The binder covers a surface of an SHS2 domain-containing protein from Veillonella that runs from a strand and its adjoining loop across a helix, mixing exposed hydrophobic side chains with acidic ones.

Target sequence: MSSGFIGIAMGNKQTVAIGMTKTKQGIIINDIIVEKRQDSLLNDCKRLVSTYSLEEIPIGITAVSERQEKVIVTPSLSRLEIKQMLHWSVPEFVTWPEGSYYFDFVSIDLPNQERISGRDKLIYVVALKKEQIAELATGVLKGGGNLKIIDYAPGPIAHRFVEKEGAVIGIVHQDTLELTGWYNCVCLCTKNVSFVDIDIMKELEEIEMTLFSYGVSGIAGVYFYEKLQWQLSEDDRLAVFEKYSKLTSIPFEKIEEVELRESSMIERSDLFLVDMAIGLAYRGIIKEKRLIVN

Starting binder, an 84-residue helical miniprotein: SDDDFGSGGDTPRSVARRQLARALGEILPEVILDRLEYVRTNPNVTDAQRRAFLAELAMLWRQLAKAKSKEEYQAVKARILALL

Backbone model:
């Protein structure tokens, strides 16, 4: 008996869908779909799902969008106690109108801490607009799909990191760089910096110090989605690689016997969407529990 | 050093961080982390004192979660900030 899961990641220019199946030999990718964006999130999602409908296969979806987020440190609290606290805390940092957003969280124990009693928590909280979630949910459902997960971007890329080590991921937007710091599959900080007069080593050092302040003992590597070399001098690129271990993206195991029903190619600039789609499918395959925002 | 363990106990940076947290009305992660490290590593903090601090902090956070109004939430939050 095979079980499968589809991950869909929607960006500004492309939508990527990845079909994944768990077999006796391991997890394989058995479908890759890349389409250009043409219309609203809802209509592009609906078209994709209906055209390639595998109506019995579960779907996870995300889109690049605005998010508001915060990291909170607390004493040991149960999941219910955290949810109750966040009822009051989230409105303090989310600037969108009340009732216009959903939020969710993930918590981990503080890393590398020796504690005499209880385990203090690091909590990552994220809020997304209800309108966008409704567009994605409606698109999947009206396309005939079996929706199981809606996640925030860049959350799904966490599956590609080595657990218990720090990592920094750079995502190149139109004229800014989004730097994110990660540990144990949780985003612990985000910086958005302009490429104008950027001091990349200073920005990376600041993220490293923030991760250290949470108890993360080191950064295994730094990875950039996009052609960062076009926006940084060669000297800056070399300085980054000299300070940090070279990080090629942490790959999934090599996939064999992939049958492609592809009408277009995956471009290098869209590896971020590919990694998110893979992460959503993988999360679904391993049945990682998370609250579905609704 | 030894002067940092006396009646004041704290570094100037730690004091400034707590003052900023109180001025903002915000429980800053770095303030909590500094206080947890202080109580864990300071040789002048007894095990009983450490347990009492952690128990009171945990109790206050549970009260925060159980608040029935914004006013009650803010009052408990202020007590947490004062404890830190």
């Amino acid at each position: 008996m095979s079980s499968g899961f589809i991950g869909i990641a929607m960006g500004n220019k492309q939508t990527v869908a990845i079909g994944m199946t768990k077999t006796k030999q391991g997890i394989i990718i058995n479908d890759i779909i890349v389409e250009k964006r043409q219309d609203s999130l809802l209509n592009d999602c609906k078209r994709l799902v209906s055209t390639y409908s595998l109506e019995e296969i579960p779907i996870g979806i995300t889109a690049v969008s605005e998010r508001q987020e915060k990291v909170i440190v607390t004493p040991s609290l149960s999941r219910l106690e955290i949810k109750q606290m966040l009822h009051w805390s989230v409105p303090e940092f989310v600037t969108w109108p009340e009732g216009s957003y959903y939020f969710d969280f993930v918590s981990i124990d503080l890393p590398n801490q020796e504690r005499i009693s209880g385990r203090d928590k690091l909590i990552y909280v994220v809020a997304l607009k209800k309108e966008q979630i409704a567009e994605l949910a409606t698109g999947v459902l009206k396309g005939g799909g079996n929706l199981k997960i809606i996640d925030y971007a860049p959350g799904p890329i966490a599956h590609r990191f080595v657990e218990k080590e720090g990592a920094v991921i750079g995502i190149v937007h139109q004229d800014t760089l989004e730097l994110t710091g990660w540990y144990n599959c949780v985003c612990l900080c985000t910086k958005n910096v302009s490429f104008v007069d950027i001091d990349i080593m200073k920005e990376l050092e600041e993220i490293e110090m923030t991760l250290f302040s949470y108890g993360v003992s080191g950064i295994a590597g730094v990875y950039f989605y996009e052609k960062l070399q076009w926006q940084l001098s060669e000297d800056d690129r070399l300085a980054v690689f000299e300070k940090y271990s070279k990080l090629t993206s942490i790959p999934f195991e090599k996939i064999e016997e992939v049958e492609l029903r592809e009408s277009s190619m995956i471009e290098r600039s869209d590896l971020f969407l590919v990694d998110m789609a893979i992460g959503l499918a993988y999360r679904g395959i391993i049945k990682e529990k998370r609250l579905i925002v609704n | 050093s030894d002067d940092d363990f006396g009646s004041g106990g704290d570094t100037p940076r730690s004091v400034a961080r707590r003052q900023l947290a109180r001025a903002l009305g915000e429980i800053l992660p770095e303030v909590i982390l500094d206080r947890l490290e202080y109580v864990r590593t300071n040789p002048n903090v007894t095990d009983a004192q450490r347990r009492a601090f952690l128990a009171e902090l945990a109790m206050l956070w549970r009260q925060l979660a159980k608040a029935k109004s914004k006013e009650e939430y803010q009052a408990v939050k202020a007590r947490i900030l004062a404890l830190l």

Binder helix 2 initially lies against target V73, L110, D120 and Y214. Helix 3 covers target P75, E81 and M85, and helix 4 meets target W88 and E92. All structures and outcomes here come from prediction, and no affinity has been measured. Each round mutates the best binder so far, called the template.

Round 1 makes R62N+S69F. R62 forms a salt bridge with target E81, and loop residue S69 grazes target W88. The predicted grip loosens sharply, and no reliable pose emerges. Losing the charge pair is a plausible cause, though the bulky phenylalanine may contribute.

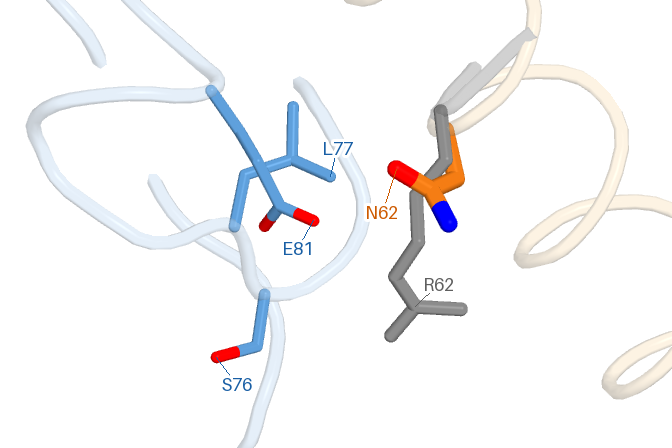
R62N near target S76, L77 and E81, with the old side chain gray, the new one orange and target residues blue. Here and below, any dashes link polar atoms that lie close in one sampled model; a bond that most other predictions lack is treated as absent in the text.

Round 2 tests L36Y+L64K. L36 rests against target D120, while L64 lightly touches target M85 and W88. The variant is predicted to fall far below the template and cannot be placed with confidence. Tyrosine may crowd its site, or lysine may be poorly suited to hydrophobic neighbors.

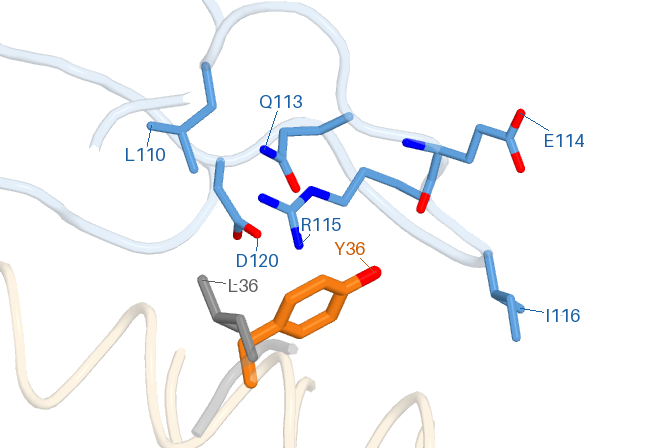
L36Y overlaid on the template's pose, near target L110, I116 and D120.

Round 3 introduces R13E+L33I. R13, in helix 1, has no steady target contact, and L33 packs against target V73, L110 and Y214. Predicted affinity climbs, and the variant becomes the template. I33 keeps the same partners, and E13 makes no lasting contact. Binder P29, E37 and R40 gain contacts with target Y214, R115 and I116, respectively, while R62 and A67 lose some packing. The branched isoleucine may reseat helix 2, but neither mutation is isolated.

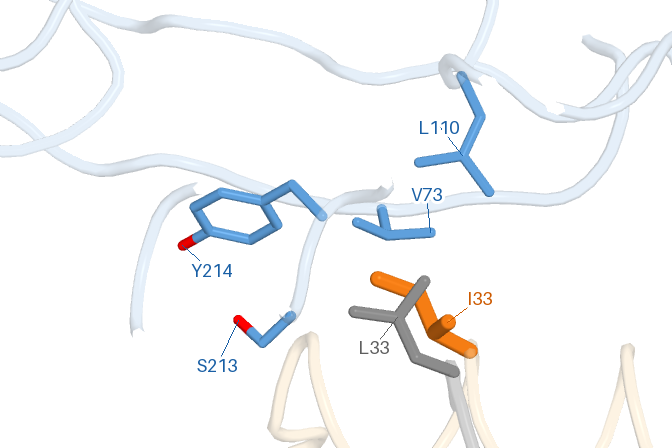
L33I among target V73, L110, S213 and Y214.

Round 4 makes L57Y at a helix 3 position that touches target P75. The modelled grip tightens, and the mutation is carried forward. Y57 has the same partner, so the gain may reflect how well a flat aromatic ring fits against proline.

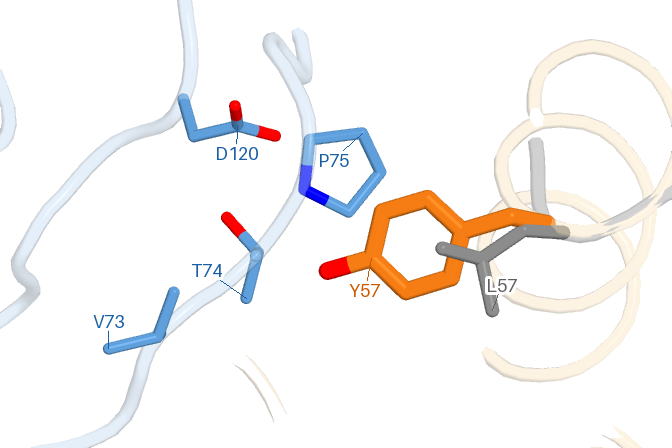
L57Y near target V73, T74, P75 and D120.

Round 5 tests E30Q at a helix 2 position with no stable target contact. The prediction roughly matches the template, which is retained. Q30 packs against target S213 and hydrogen-bonds to it and Y214. Such peripheral bonds may do little more than replace bonds to water.

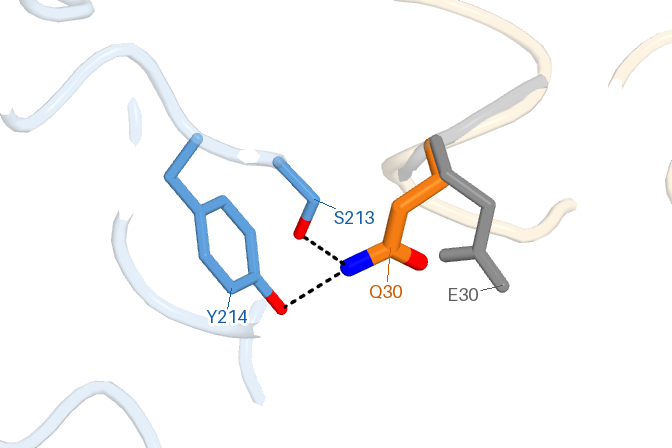
E30Q beside target S213 and Y214.

Round 6 combines I32V+A58P+W61Y. I32 contacts target V73, A58 grazes target P75, and W61 lies across target T74, P75 and M85. Expected affinity climbs, and all three mutations enter the template. V32 still meets V73, P58 packs against P75, and Y61 also reaches target L77. Binder Y57 gains a hydrogen bond to target D120. Smaller side chains at 32 and 61 may let the helices settle closer, although the credit cannot be divided.

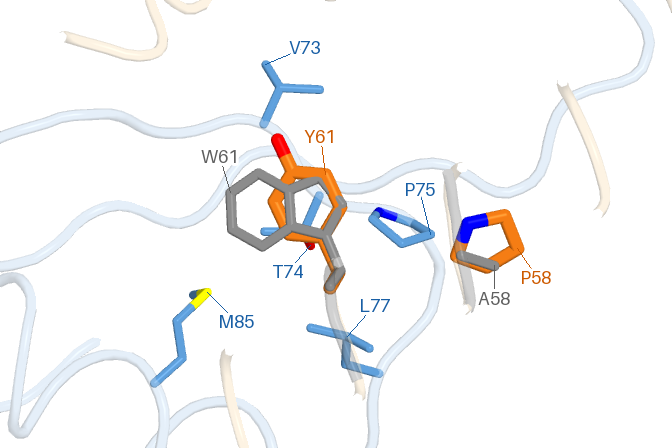
W61Y and A58P near target T74, P75, L77 and M85.

Round 7 makes L36K, replacing the leucine against target D120. The computed grip loosens greatly. K36 forms a salt bridge with D120, but binder R40 loses its own bridge to that residue. The bridge from binder E37 to target R115 also disappears, as does the packing of binder T41 on target I116. Lysine appears to compete with R40, gaining one charge pair at the cost of a larger network.

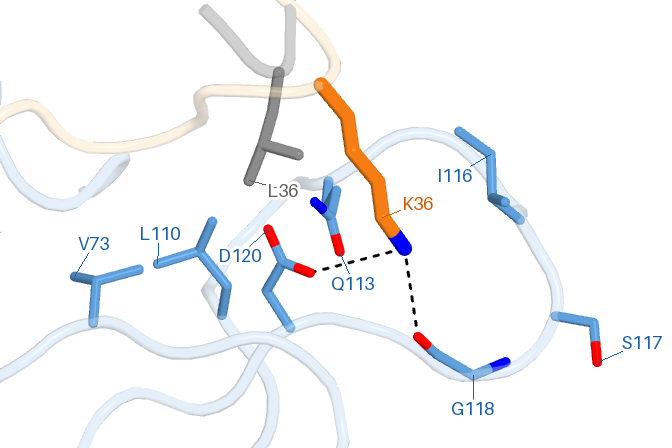
L36K near target L110, I116 and D120.

Round 8 tests L28D at a loop residue with no persistent target contact. The variant is predicted to match the template approximately and is not adopted. D28 also stays off the target, which probably explains the tolerance. New packing by binder P29 on target V73 and binder E30 on target S213 brings no evident benefit.

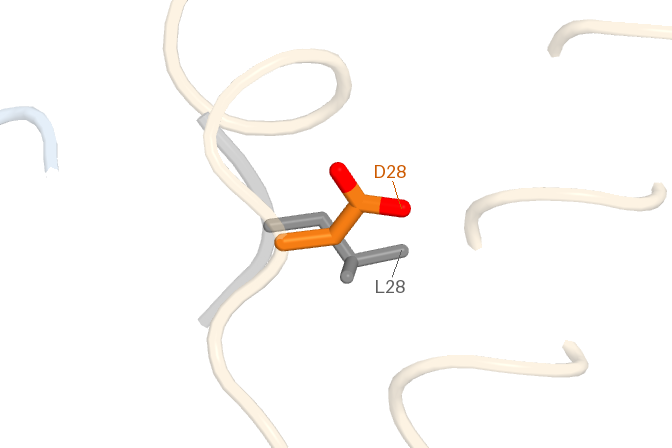
L28D, with no target residue close enough to be drawn.

Round 9 combines L28D+E30Q+I33L. L28 is off the interface, E30 brushes target S213, and I33 contacts target V73, L110 and Y214. Predicted affinity is essentially preserved, and the template stays. Q30 hydrogen-bonds to S213 and L33 keeps the same hydrophobic partners, though binder T41 leaves target I116. Leucine seems able to fill the site in this combination.

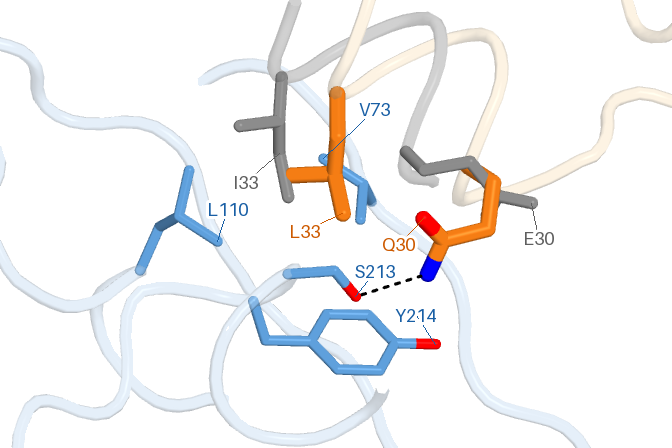
I33L and E30Q near target V73, L110, S213 and Y214.

Round 10 makes E37L+P58A+A65E. E37 pairs with target R115, P58 touches target P75, and A65 sits against target E81. The predicted grip loosens severely, leaving no dependable pose. The mutations remove a salt bridge, trim a packing contact and put an acid near E81, and any of these could be responsible.

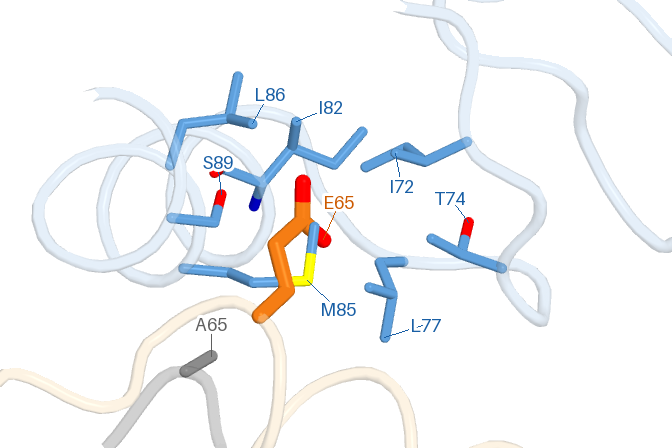
A65E overlaid on the template's pose, near target L77, I82 and M85.

Round 11 tests E30Q+I33L, again changing the light contact with target S213 and the packing against target V73, L110 and Y214. The prediction is about level with the template, which remains. L33 keeps those partners and Q30 hydrogen-bonds to Y214. Binder E37 and R40 lose their salt bridges and L36 leaves target D120, but added packing, including binder V39 and L54 against target I116, may compensate.

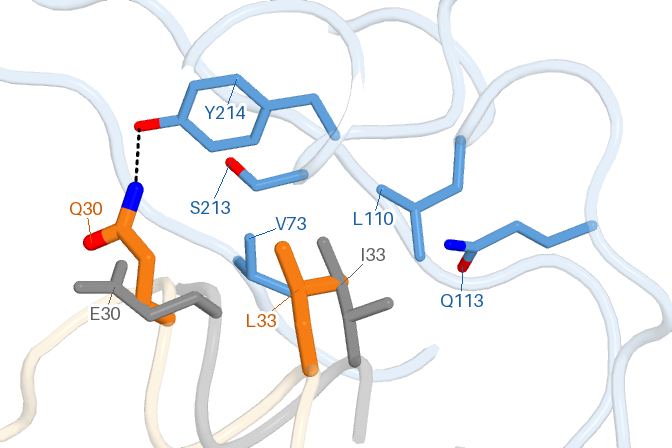
I33L and E30Q near target V73, L110, Q113 and Y214.

Round 12 introduces E30G+E37Q+R40Y. E30 brushes target S213, E37 pairs with target R115, and R40 bridges to target D120 while lying against I116. Modelled affinity drops steeply, and the binder's placement is uncertain. Two charge pairs are removed with no evident replacement, and glycine may also destabilize helix 2.

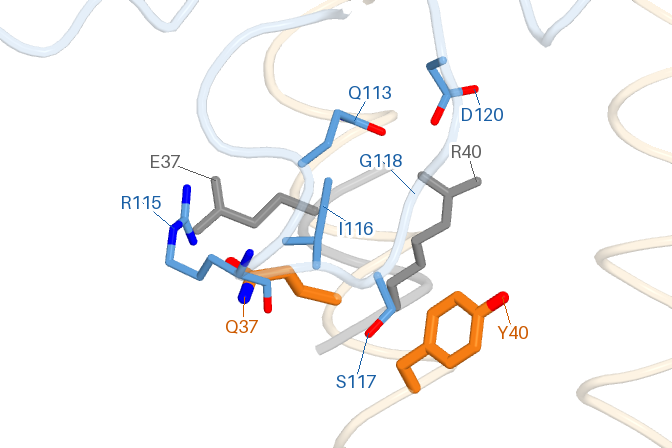
R40Y and E37Q overlaid on the template's pose, near target R115, I116 and D120.

Round 13 makes R40V+L64V+K70Y. R40 engages target I116 and D120, L64 contacts target M85, and K70 lies against target W88. The expected grip is much looser, with no convincing pose. Valine lacks both the reach and the charge of arginine, but the other two mutations could matter as much.

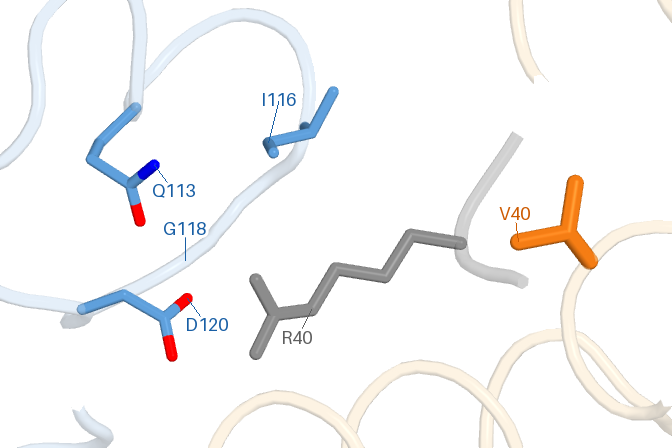
R40V overlaid on the template's pose, near target Q113, I116 and D120.

Round 14 tests Y57L+Y61F+K70P. Y57 touches target P75 and hydrogen-bonds to target D120, Y61 covers target T74, P75, L77 and M85, and K70 meets target W88. The variant is predicted to underperform the template. All three positions keep their packing partners, but the hydrogen bond is lost, as are the contacts of binder E37 and T41 with target R115 and I116. Round 4 suggests that removing Y57 contributes, and proline may also strain helix 4.

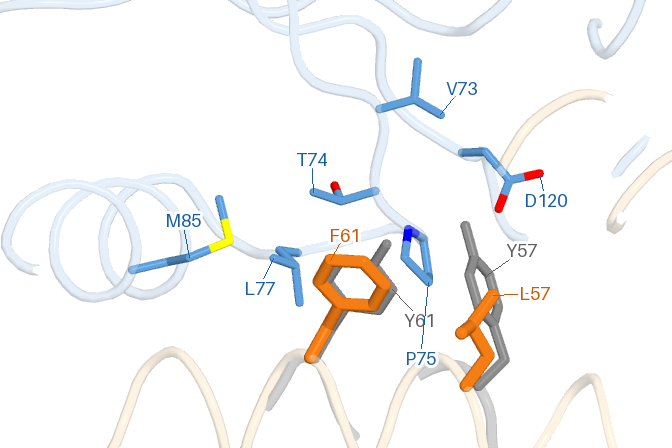
Y61F and Y57L near target P75, L77, M85 and D120.

Round 15 makes R62N alone, replacing the arginine that packs and pairs with target E81. Predicted affinity falls sharply. The binder shifts, N62 only skims target L77 and E81, and binder Y61 loses L77. A short, neutral side chain apparently cannot anchor helix 3 here, which may also explain round 1.

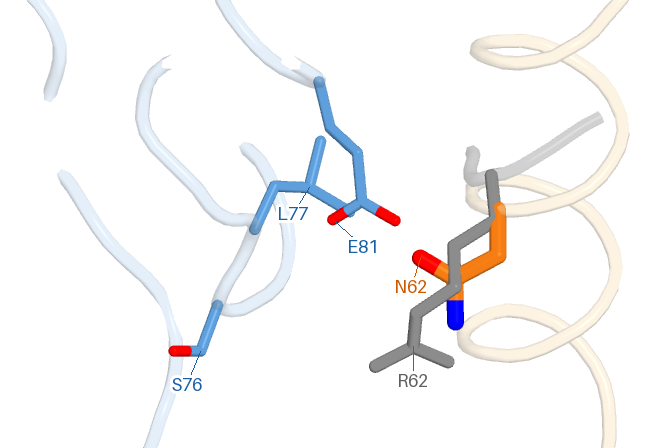
R62N beside target S76, L77 and E81.

Round 16 combines L36K+Y57R+Y73F. L36 contacts target D120, and Y57 hydrogen-bonds to it while touching target P75. Y73 packs against target W88, S89 and E92 and hydrogen-bonds to E92. The computed grip loosens greatly, and no pose is trustworthy. L36K was already costly alone, so the effect of losing either tyrosine hydroxyl is unresolved.

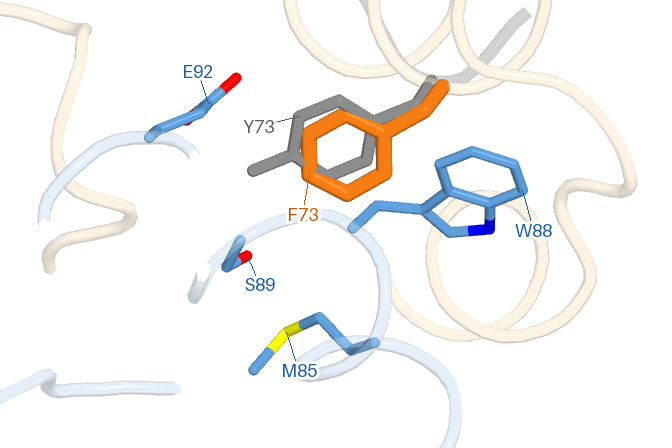
Y73F near target M85, W88, S89 and E92.

Round 17 tests S1M+I33L. The terminal S1 has no steady target contact, and I33 sits against target V73, L110 and Y214. The prediction falls far below the template. The binder moves, placing L33 against target I72, M85 and S89, and binder P29, V32 and L36 lose their former partners. M1 makes no stable contact and L33 was tolerated in rounds 9 and 11, so the contacts do not explain the shift.

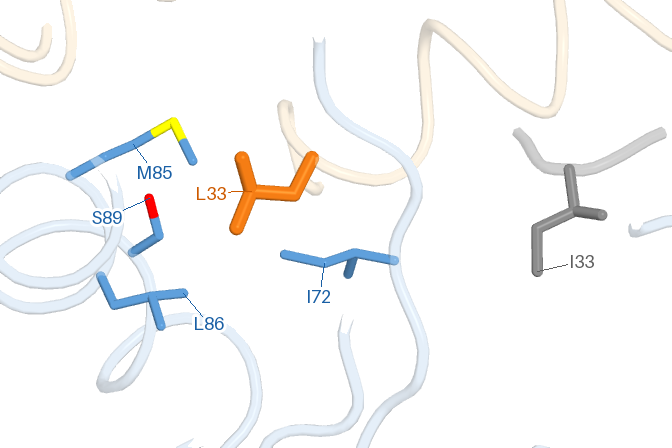
I33L with the old binder overlaid on the new pose, near target I72, M85, L86 and S89.

The best design is the round 6 template, carrying R13E+I32V+L33I+L57Y+A58P+W61Y. It is predicted to bind far better than the starting binder, with a confidently modelled interface.

Final sequence: SDDDFGSGGDTPESVARRQLARALGEILPEVVIDRLEYVRTNPNVTDAQRRAFLAEYPMLYRQLAKAKSKEEYQAVKARILALL

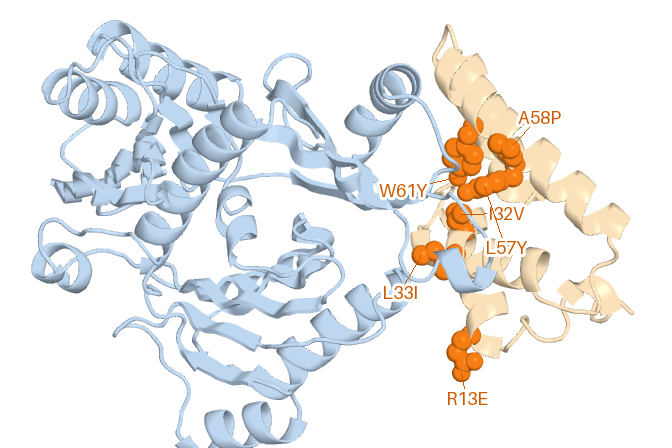
The final complex, with the target pale blue, the binder pale orange and side chains that differ from the start as orange spheres.

The predictions favor a binder that joins hydrophobic packing to specific charge pairs. On helix 2, aliphatic V32 and I33 cover target V73, with I33 reaching L110 and Y214. Binder L36 rests against target D120, while acidic E37 and basic R40 pair with target R115 and D120. On helix 3, Y57, P58 and Y61 surround target P75, and R62 supplies a long, positive side chain for target E81. Single mutations give the clearest support to tyrosine at 57, arginine at 62 and leucine at 36. Binder A67, K70 and Y73 pack against target W88, and Y73, Q74 and K77 offer polar partners to target E92, though none is tested alone.

Binder positions 28 and 30 tolerate the polar replacements tried singly, without predicted gain. The predictions disfavor lysine at 36 and asparagine at 62 and, less conclusively, an acid at 65 or replacement of the charged residues at 37 and 40.